# Shaping a minibinder against an Elusimicrobiota phosphatase

The target is a low molecular weight phosphatase family protein from an Elusimicrobiota bacterium. The site centres on a helix and its neighbouring loops, a surface rich in arginine.

Target sequence: MPAVLFVCRHNACRSQIAEALGRKLAPASWVIDSAGSHPTARTDPKARAILRRHGLGMRRRKPQGFAALGPRIWDFVVDISCEGAGRQVPAKNCLEWDLADPLDGPMDLYKRLYEELESRIRDLFRGIQAGLDDT

The starting design is a helical minibinder of 84 residues: GESTKELIGNELVEVGNPKEFVKLIKELRKRGISLEEIEKIVKELVEEEIEEAKKNGDEELEEFFKNELKSFEKVLEKELKENQ

Here is the predicted structure of the unmutated complex.
């Protein structure tokens, strides 16, 4: 079953939104998680607000680093503007997405980030599912 | 106490809608946390977010959390009446 990890620098916003979207859009059997190369103490409240506007939440209040991940080899690690740090996590495939941190920006930036992440994740998961169907 | 506040805070971030909040309330009650304590702690947690948004001058976020607090309080009021 596919295992997909979203990574950003802080695990406070971008990778948290991506994880929540991933859990919504993936089959329940898939493993979806997130982490940061430099996790902060708190999640971003605007990221929580945008998720709640869409009926979603975060799995945990506190960002996590790579050390909190188990010994899994991920099928996909998605590096969200984390300058290649996602390659530190064992993965079959590593993708890089150039999406800026909306930190300290207006809610509209968080809304646009959510919409862009949703589009990219739908495309990614469609490709993953197509690969499963071909086997 | 403070460990109960941390527990509820960790669980509250998973709530995306009122239906999930009702489920959280029921789970907390099974753990022996009173509705009165749940209400007090949820109010404290959301008011902290309101105050932080105020300090940052973020009117849109402040209004979001004020509306969220109203939604949580409405659910809690209904649960309190039904458990009289």
């Amino acid at each position: 079953m596919p295992a997909v990890l979203f990574v950003c620098r802080h695990n406070a916003c971008r990778s948290q939104i991506a994880e929540a979207l991933g859990r919504k859009l993936a089959p329940a059997s898939w493993v979806i998680d997130s982490a940061g190369s430099h996790p902060t103490a708190r999640t971003d409240p605007k990221a929580r607000a945008i998720l709640r506007r869409h009926g979603l939440g975060m799995r945990r209040r506190k960002p996590q680093g790579f050390a909190a991940l188990g010994p899994r080899i991920w099928d996909f690690v998605v590096d969200i503007s984390c300058e290649g740090a996602g390659r530190q996590v064992p993965a079959k495939n590593c993708l890089e997405w150039d999406l800026a941190d909306p930190l300290d920006g207006p809610m509209d930036l968080y809304k646009r980030l959510y919409e862009e992440l949703e589009s990219r994740i739908r495309d990614l998961f469609r490709g993953i599912q197509a690969g499963l169907d071909d086997t | 106490g403070e460990s109960t506040k941390e527990l509820i805070g960790n669980e509250l971030v998973e709530v995306g809608n009122p239906k999930e909040f009702v489920k959280l309330i029921k789970e907390l009650r099974k753990r022996g946390i009173s509705l009165e304590e749940i209400e007090k702690i949820v109010k404290e947690l959301v008011e902290e977010e309101i105050e932080e948004a105020k300090k940052n001058g973020d009117e849109e976020l402040e209004e979001f959390f004020k509306n969220e607090l109203k939604s949580f309080e409405k659910v809690l009021e209904k649960e309190l009446k039904e458990n009289q």

Every structure and binding effect described here is predicted by computation, and none is measured. Each variant is compared with the parent sequence, the best design so far.

## The binder's first helix and its surroundings

Problem: What would you expect if E14I and F72E were applied to the binder?

Solution: Expect weaker binding, likely. The binder's new Glu72 forms a salt bridge with target Arg52, but Ile14 loses Glu14's backbone hydrogen bond to target Met58 and its contact with Arg59. The binder shifts: its Val13 loses contacts with target Arg48, Met58 and Arg61, while its Glu52 pairs with target Arg42 and Arg48. Added salt bridges apparently cannot replace the grip on this loop.

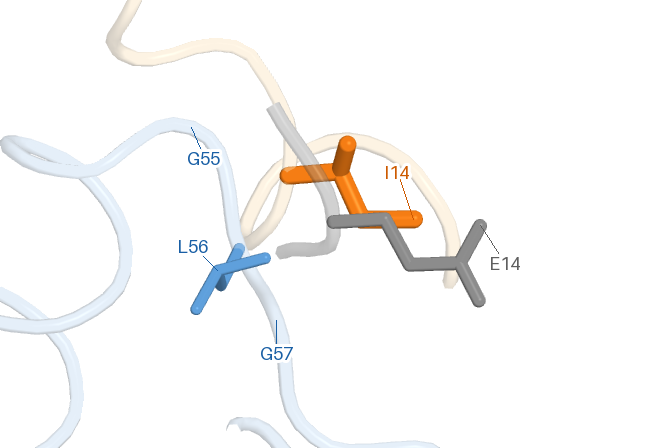
E14I near target Gly55, Leu56 and Gly57, with the old binder laid onto the new pose, the old side chain gray, the new one orange and target residues blue. These views use one predicted model apiece and draw its polar contacts as dashes; only those that persist from model to model count as bonds in the text.

Problem: Describe the predicted binding consequence of V13D, E14I, V15H and F64V.

Solution: Decline. The variant cannot be placed reliably, so its contacts are unknown. In the parent sequence, Val13 and Glu14 hydrogen-bond to the backbone of target Met58, while Val15 and Phe64 engage target Arg52. Losing nonpolar surface at binder positions 13 and 64 may contribute.

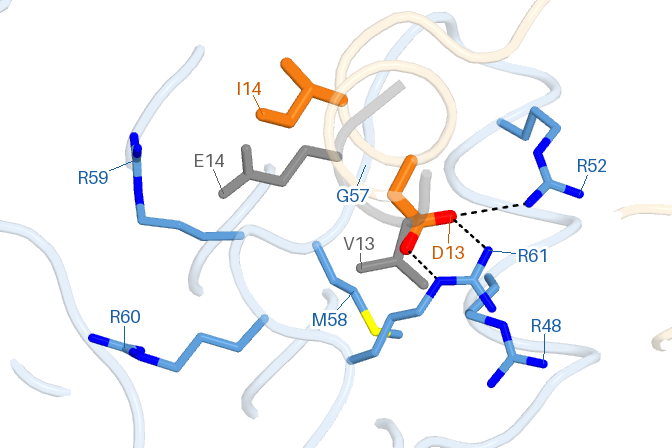
V13D and E14I with target Arg48, Arg52 and the loop from Gly57 to Arg61.

Problem: Characterise the modelled outcome of V13L, N17G, E60K and E68R.

Solution: Greatly impaired binding is predicted, with no dependable pose. Binder Glu68 ordinarily forms a salt bridge with target Arg52, which an arginine would tend to repel. E60K adds more positive charge near a basic surface, though no mutation can be singled out here.

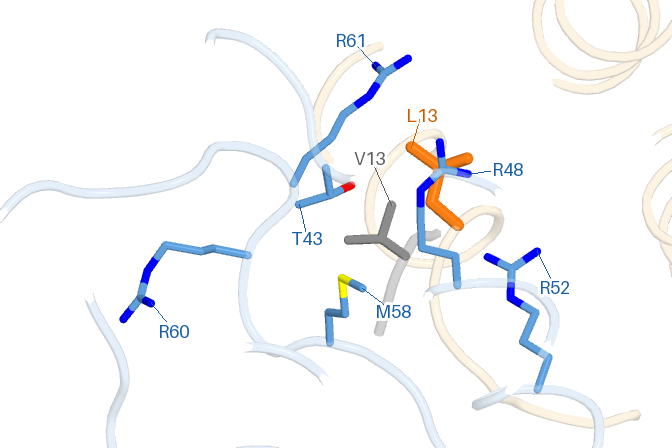
V13L near target Arg48, Met58 and Arg61, with the variant laid onto the earlier pose.

## The loop after the first helix

Problem: What is the predicted effect of G9K and G16S on binding?

Solution: Negative, and strongly so. In the parent sequence, Gly9 grazes target Arg61, and Gly16 skims target Arg52 and Gly55 through Gly57. The variant has no settled pose. Lysine may repel the arginine, and serine may crowd a turn that needs glycine's small size and flexibility.

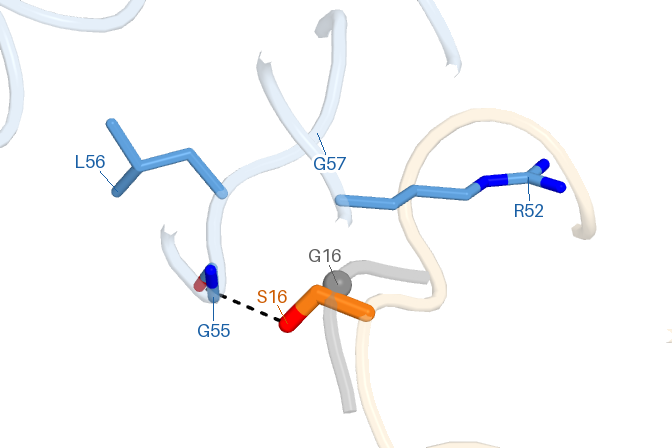
G16S beside target Arg52, Gly55, Leu56 and Gly57.

Problem: Is N17T affinity-enhancing, affinity-reducing or affinity-neutral?

Solution: Affinity-enhancing, by prediction. Binder Asn17 only brushes target Gly55, whereas Thr17 rests against it. Glycine leaves its backbone exposed, and threonine's compact, methyl-bearing branch plausibly suits that shallow surface. N17T joins the parent sequence.

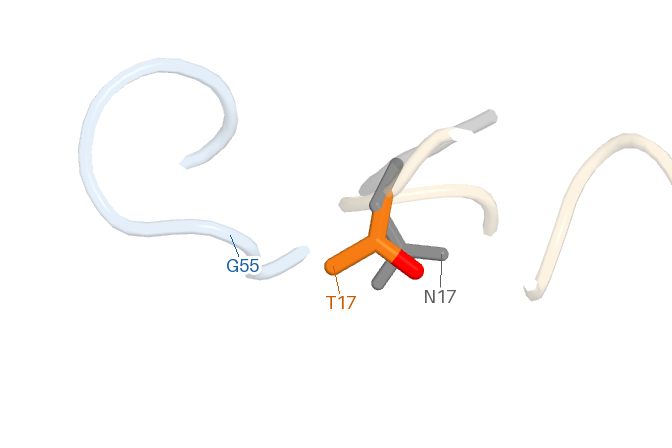
N17T next to target Gly55.

Problem: True or false: N10Y with T17L strengthens binding.

Solution: False; predicted binding gets much weaker. The variant replaces binder Asn10, which lies against target Arg61, and the threonine that meets target Gly55. Both replacements are larger and may not fit, but without a trustworthy pose that remains a guess.

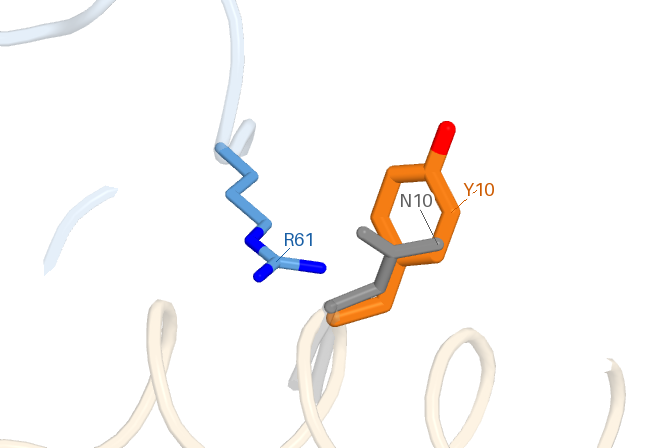
N10Y beside target Arg61, with the variant laid onto the earlier pose.

## Acidic side chains and the target's basic face

Problem: What would you expect from E60K alone?

Solution: Expect much weaker binding, most likely. Binder Glu60 sits against target Met107, and with lysine there no reliable complex emerges. Lysine could also offer a hydrocarbon stem to methionine, so that contact hardly explains the loss. Reversing a charge near so positive a site is a likelier cause.

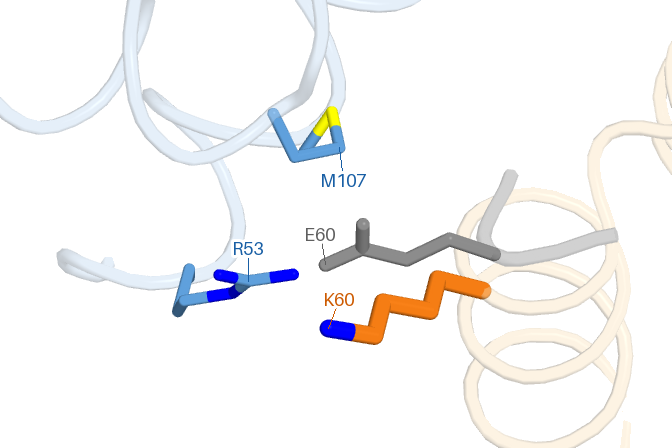
E60K with target Arg53 and Met107.

Problem: Give a verdict on the computed binding consequence of E6Q, G9Q, V13F and E14V.

Solution: Decline, a steep one. In the parent sequence, Glu6 and Gly9 lie at the edge of target Arg61, Val13 nestles against target Arg48 and Arg61, and Glu14 leans on target Arg59. The variant's placement is uncertain. Removing acids and adding bulk beside these arginines could each be costly.

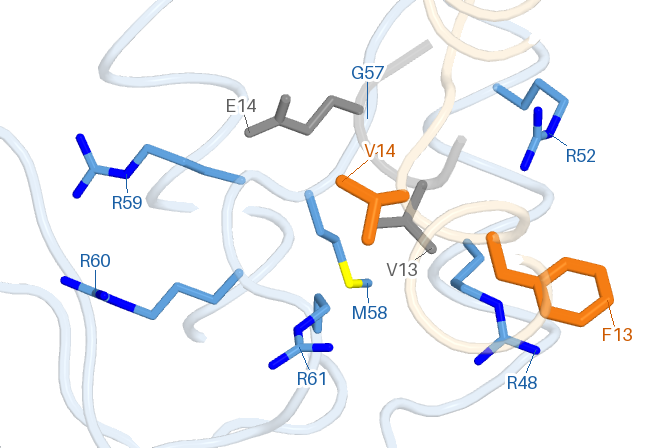
V13F and E14V with target Arg48, Arg52 and Gly57 through Arg61.

Problem: Characterise the binding outcome of E20R and D58E.

Solution: Severely impaired binding, in the model, which finds no convincing pose. Binder Asp58 forms a salt bridge with target Lys46; glutamate keeps the charge but may reach too far. Binder Glu20 scarcely meets target Gly55, yet an arginine there makes the binder less negative. Either mutation could be responsible.

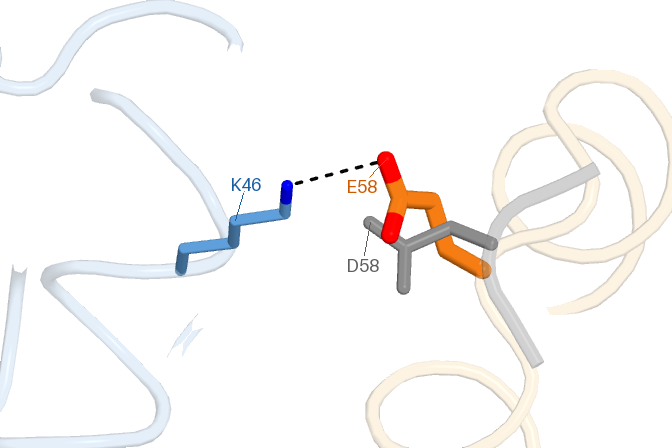
D58E beside target Lys46.

## Around the target's Arg48 and Arg61

Problem: How are N10Y and V13W predicted to affect binding?

Solution: Negatively, by a wide margin. Binder Trp13 keeps the contact with target Arg48 and the backbone bond to Met58, while binder Tyr10 lies against target Lys62. Neither retains its predecessor's hold on target Arg61. Target Arg60 gains a contact with binder Glu11 but also comes near binder Arg31. Releasing Arg61 and bringing like charges together probably both hurt.

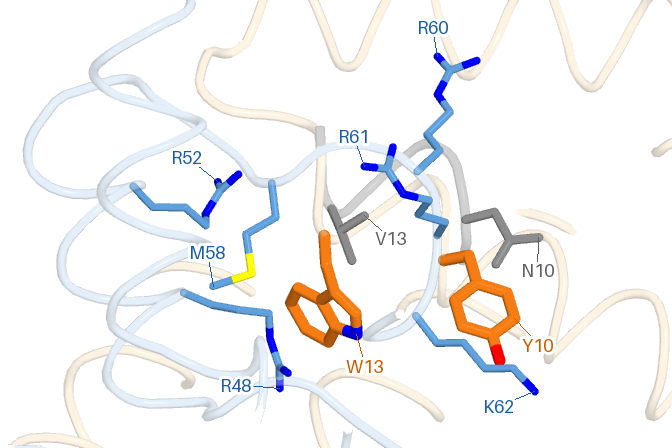
V13W and N10Y with target Arg48, Met58, Arg60, Arg61 and Lys62.

Problem: Categorise V13Y with F64H: affinity-enhancing, affinity-reducing or affinity-neutral.

Solution: Affinity-enhancing, as computed. Binder Tyr13 keeps valine's contacts with target Arg48, Met58 and Arg61, and adds hydrogen bonds to target Thr43 and Arg48. A ring that can lie along arginine, tipped with a hydroxyl, seems well suited here. Binder His64 still touches target Ala49 but gives up phenylalanine's contact with Arg52. The mutations are not tested separately, and both enter the parent sequence.

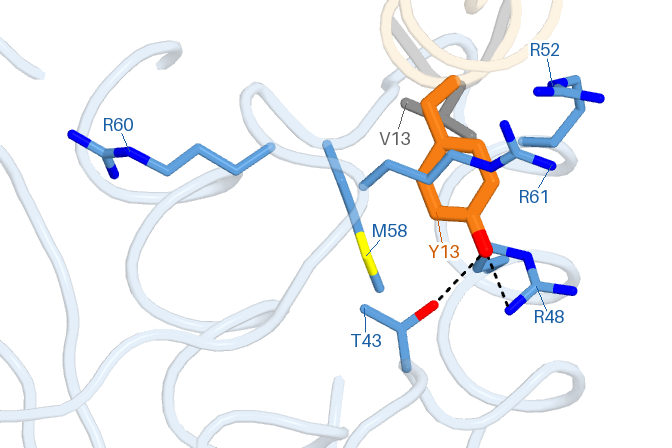
V13Y among target Thr43, Arg48, Met58 and Arg61.

Problem: True or false: G9Y, N10W, E14F and V15Y together strengthen binding.

Solution: False; modelled binding is far weaker, and no pose is credible. In the parent sequence, Asn10 and Glu14 meet target Arg61 and Arg59 respectively, and the Val15 backbone hydrogen-bonds to target Arg52. So many large rings may keep this segment from approaching closely.

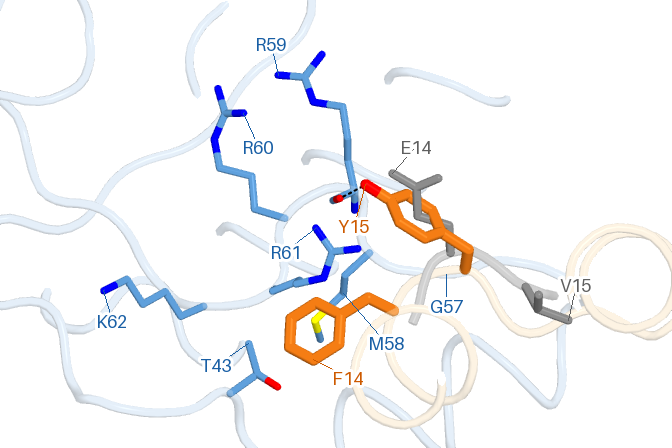
E14F and V15Y with target Thr43 and Gly57 through Lys62.

Problem: What would you expect from L12M, E14P, T17I and L45I?

Solution: Expect far weaker binding, probably. The new contacts cannot be established. Proline lacks a backbone NH and could distort the binder where Leu12 bonds to target Arg52 and Tyr13 to target Met58. The variant also replaces binder Thr17, against target Gly55, and binder Leu45, near target Arg61, so the cause stays open.

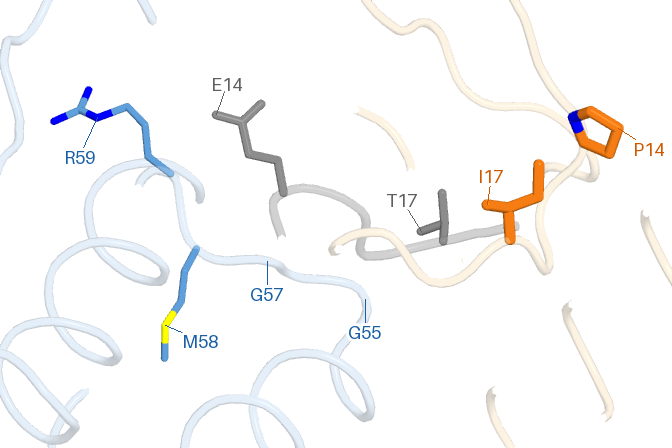
E14P and T17I near target Gly55, Met58 and Arg59, with the variant laid onto the earlier pose.

Problem: Describe the predicted binding consequence of N10D.

Solution: None, essentially. Binder Asn10 rests against target Arg61, and Asp10 forms a salt bridge with it instead. An exposed ion pair may only repay the cost of shedding water. The parent sequence stays as it is.

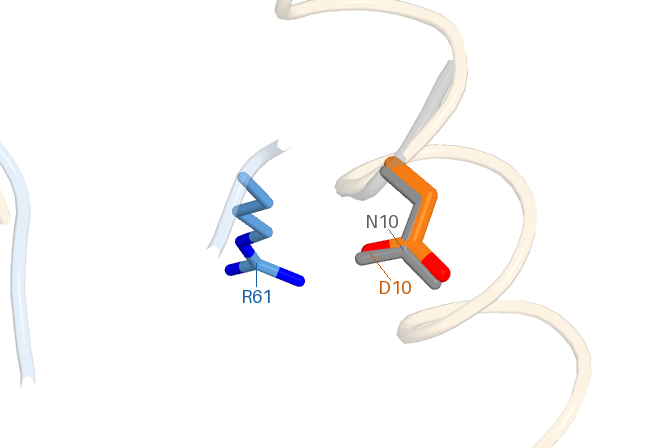
N10D next to target Arg61.

Problem: Characterise the outcome of E2L, N10D, E14R and S71E.

Solution: Improved binding is predicted. Binder Asp10 now both lies against target Arg61 and pairs with its charge. Binder Arg14 keeps the contact with target Arg59 and adds a hydrogen bond to its backbone, which may explain why a positive residue is tolerated. Binder positions 2 and 71 make no lasting target contact before or after. Since N10D alone changes little, the gain appears to need at least one of its companions. All four are carried forward.

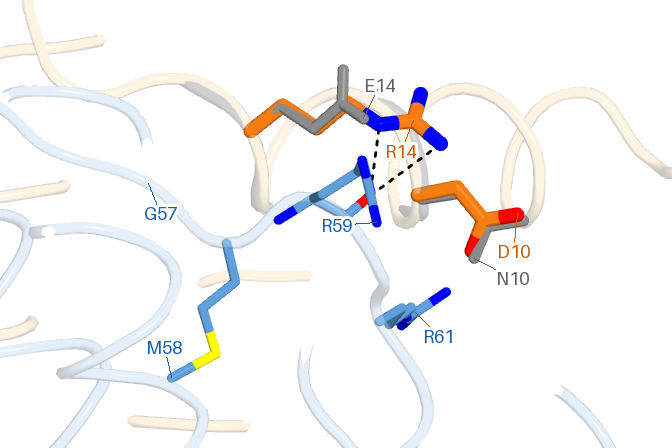
E14R and N10D with target Gly57, Met58, Arg59 and Arg61.

## The binder's fourth helix and the target's Arg52

Problem: What is the computed effect of E6D, Y13V, H64Q and E68Y on binding?

Solution: Negative, heavily. Binder Gln64 loses touch with target Ala49, Tyr68 forfeits the salt bridge to target Arg52, and Val13 keeps the bond to target Met58 but lets go of Arg48. Binder Asp6 merely grazes target Lys62. As the binder shifts, its Asp10 trades the salt bridge with target Arg61 for a backbone bond, and its Val15 stops bonding to target Arg52. The binder seems to keep the target's loop while loosening on its helix.

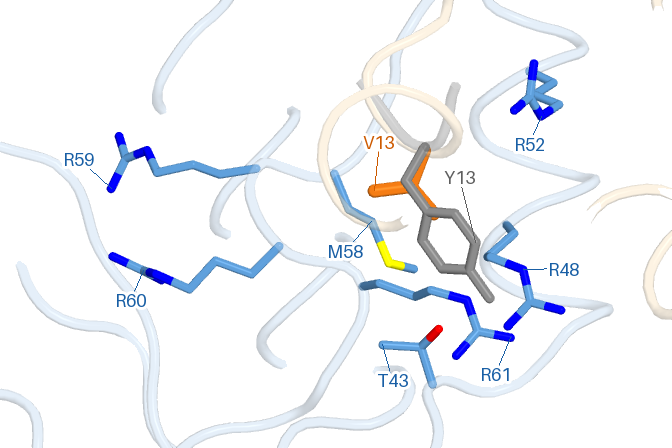
Y13V with target Thr43, Arg48, Arg52 and Met58 through Arg61.

Problem: Are K23E and F72K together affinity-enhancing, affinity-reducing or affinity-neutral?

Solution: Affinity-reducing, by prediction. Binder position 23 has no persistent target contact with either side chain. Binder Phe72 lightly touches target Arg52, and Lys72 puts a positive charge close to it, so repulsion is a reasonable explanation.

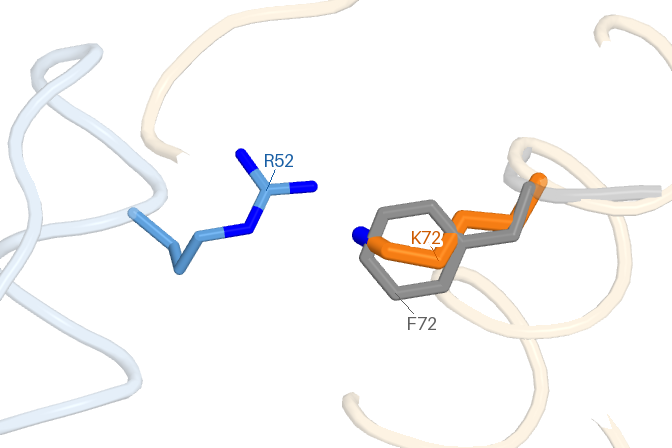
F72K beside target Arg52.

## The whole interface

The best design carries E2L, N10D, V13Y, E14R, N17T, F64H and S71E. It is predicted to bind far better than the starting design, and its interface is modelled with confidence.

Final sequence: GLSTKELIGDELYRVGTPKEFVKLIKELRKRGISLEEIEKIVKELVEEEIEEAKKNGDEELEEHFKNELKEFEKVLEKELKENQ

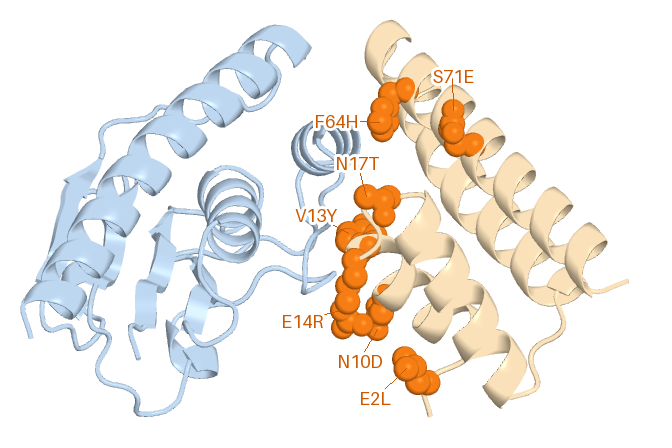
The final complex, with the target pale blue, the binder pale orange and side chains that differ from the start as orange spheres.

The predictions favor a binder whose first helix and following loop fit closely, with backbone hydrogen bonds from positions 12 and 15 to target Arg52 and from position 13 to target Met58. Threonine at binder position 17, against target Gly55, helps by itself. Other choices are favored in combination: Tyr13 against target Arg48 and Arg61, Asp10 paired with target Arg61, and Arg14 reaching the backbone of target Arg59.

Elsewhere, the favored design meets positive charge with acids: binder Glu49 faces target Arg42 and Arg48, Asp58 faces target Lys46, and Glu68 faces target Arg52. Binder Leu61, His64 and Phe65 cover target Pro45, Lys46 and Ala49 with nonpolar or ring surfaces, and binder Glu60 lies against target Met107.

The predictions disfavor lysine at binder position 60 and, on evidence from combined mutations, positive charge at 68 or 72, large rings at 10, replacing the glycines at 9 and 16, and changes that pull the binder off target Arg48, Arg52 or Arg61.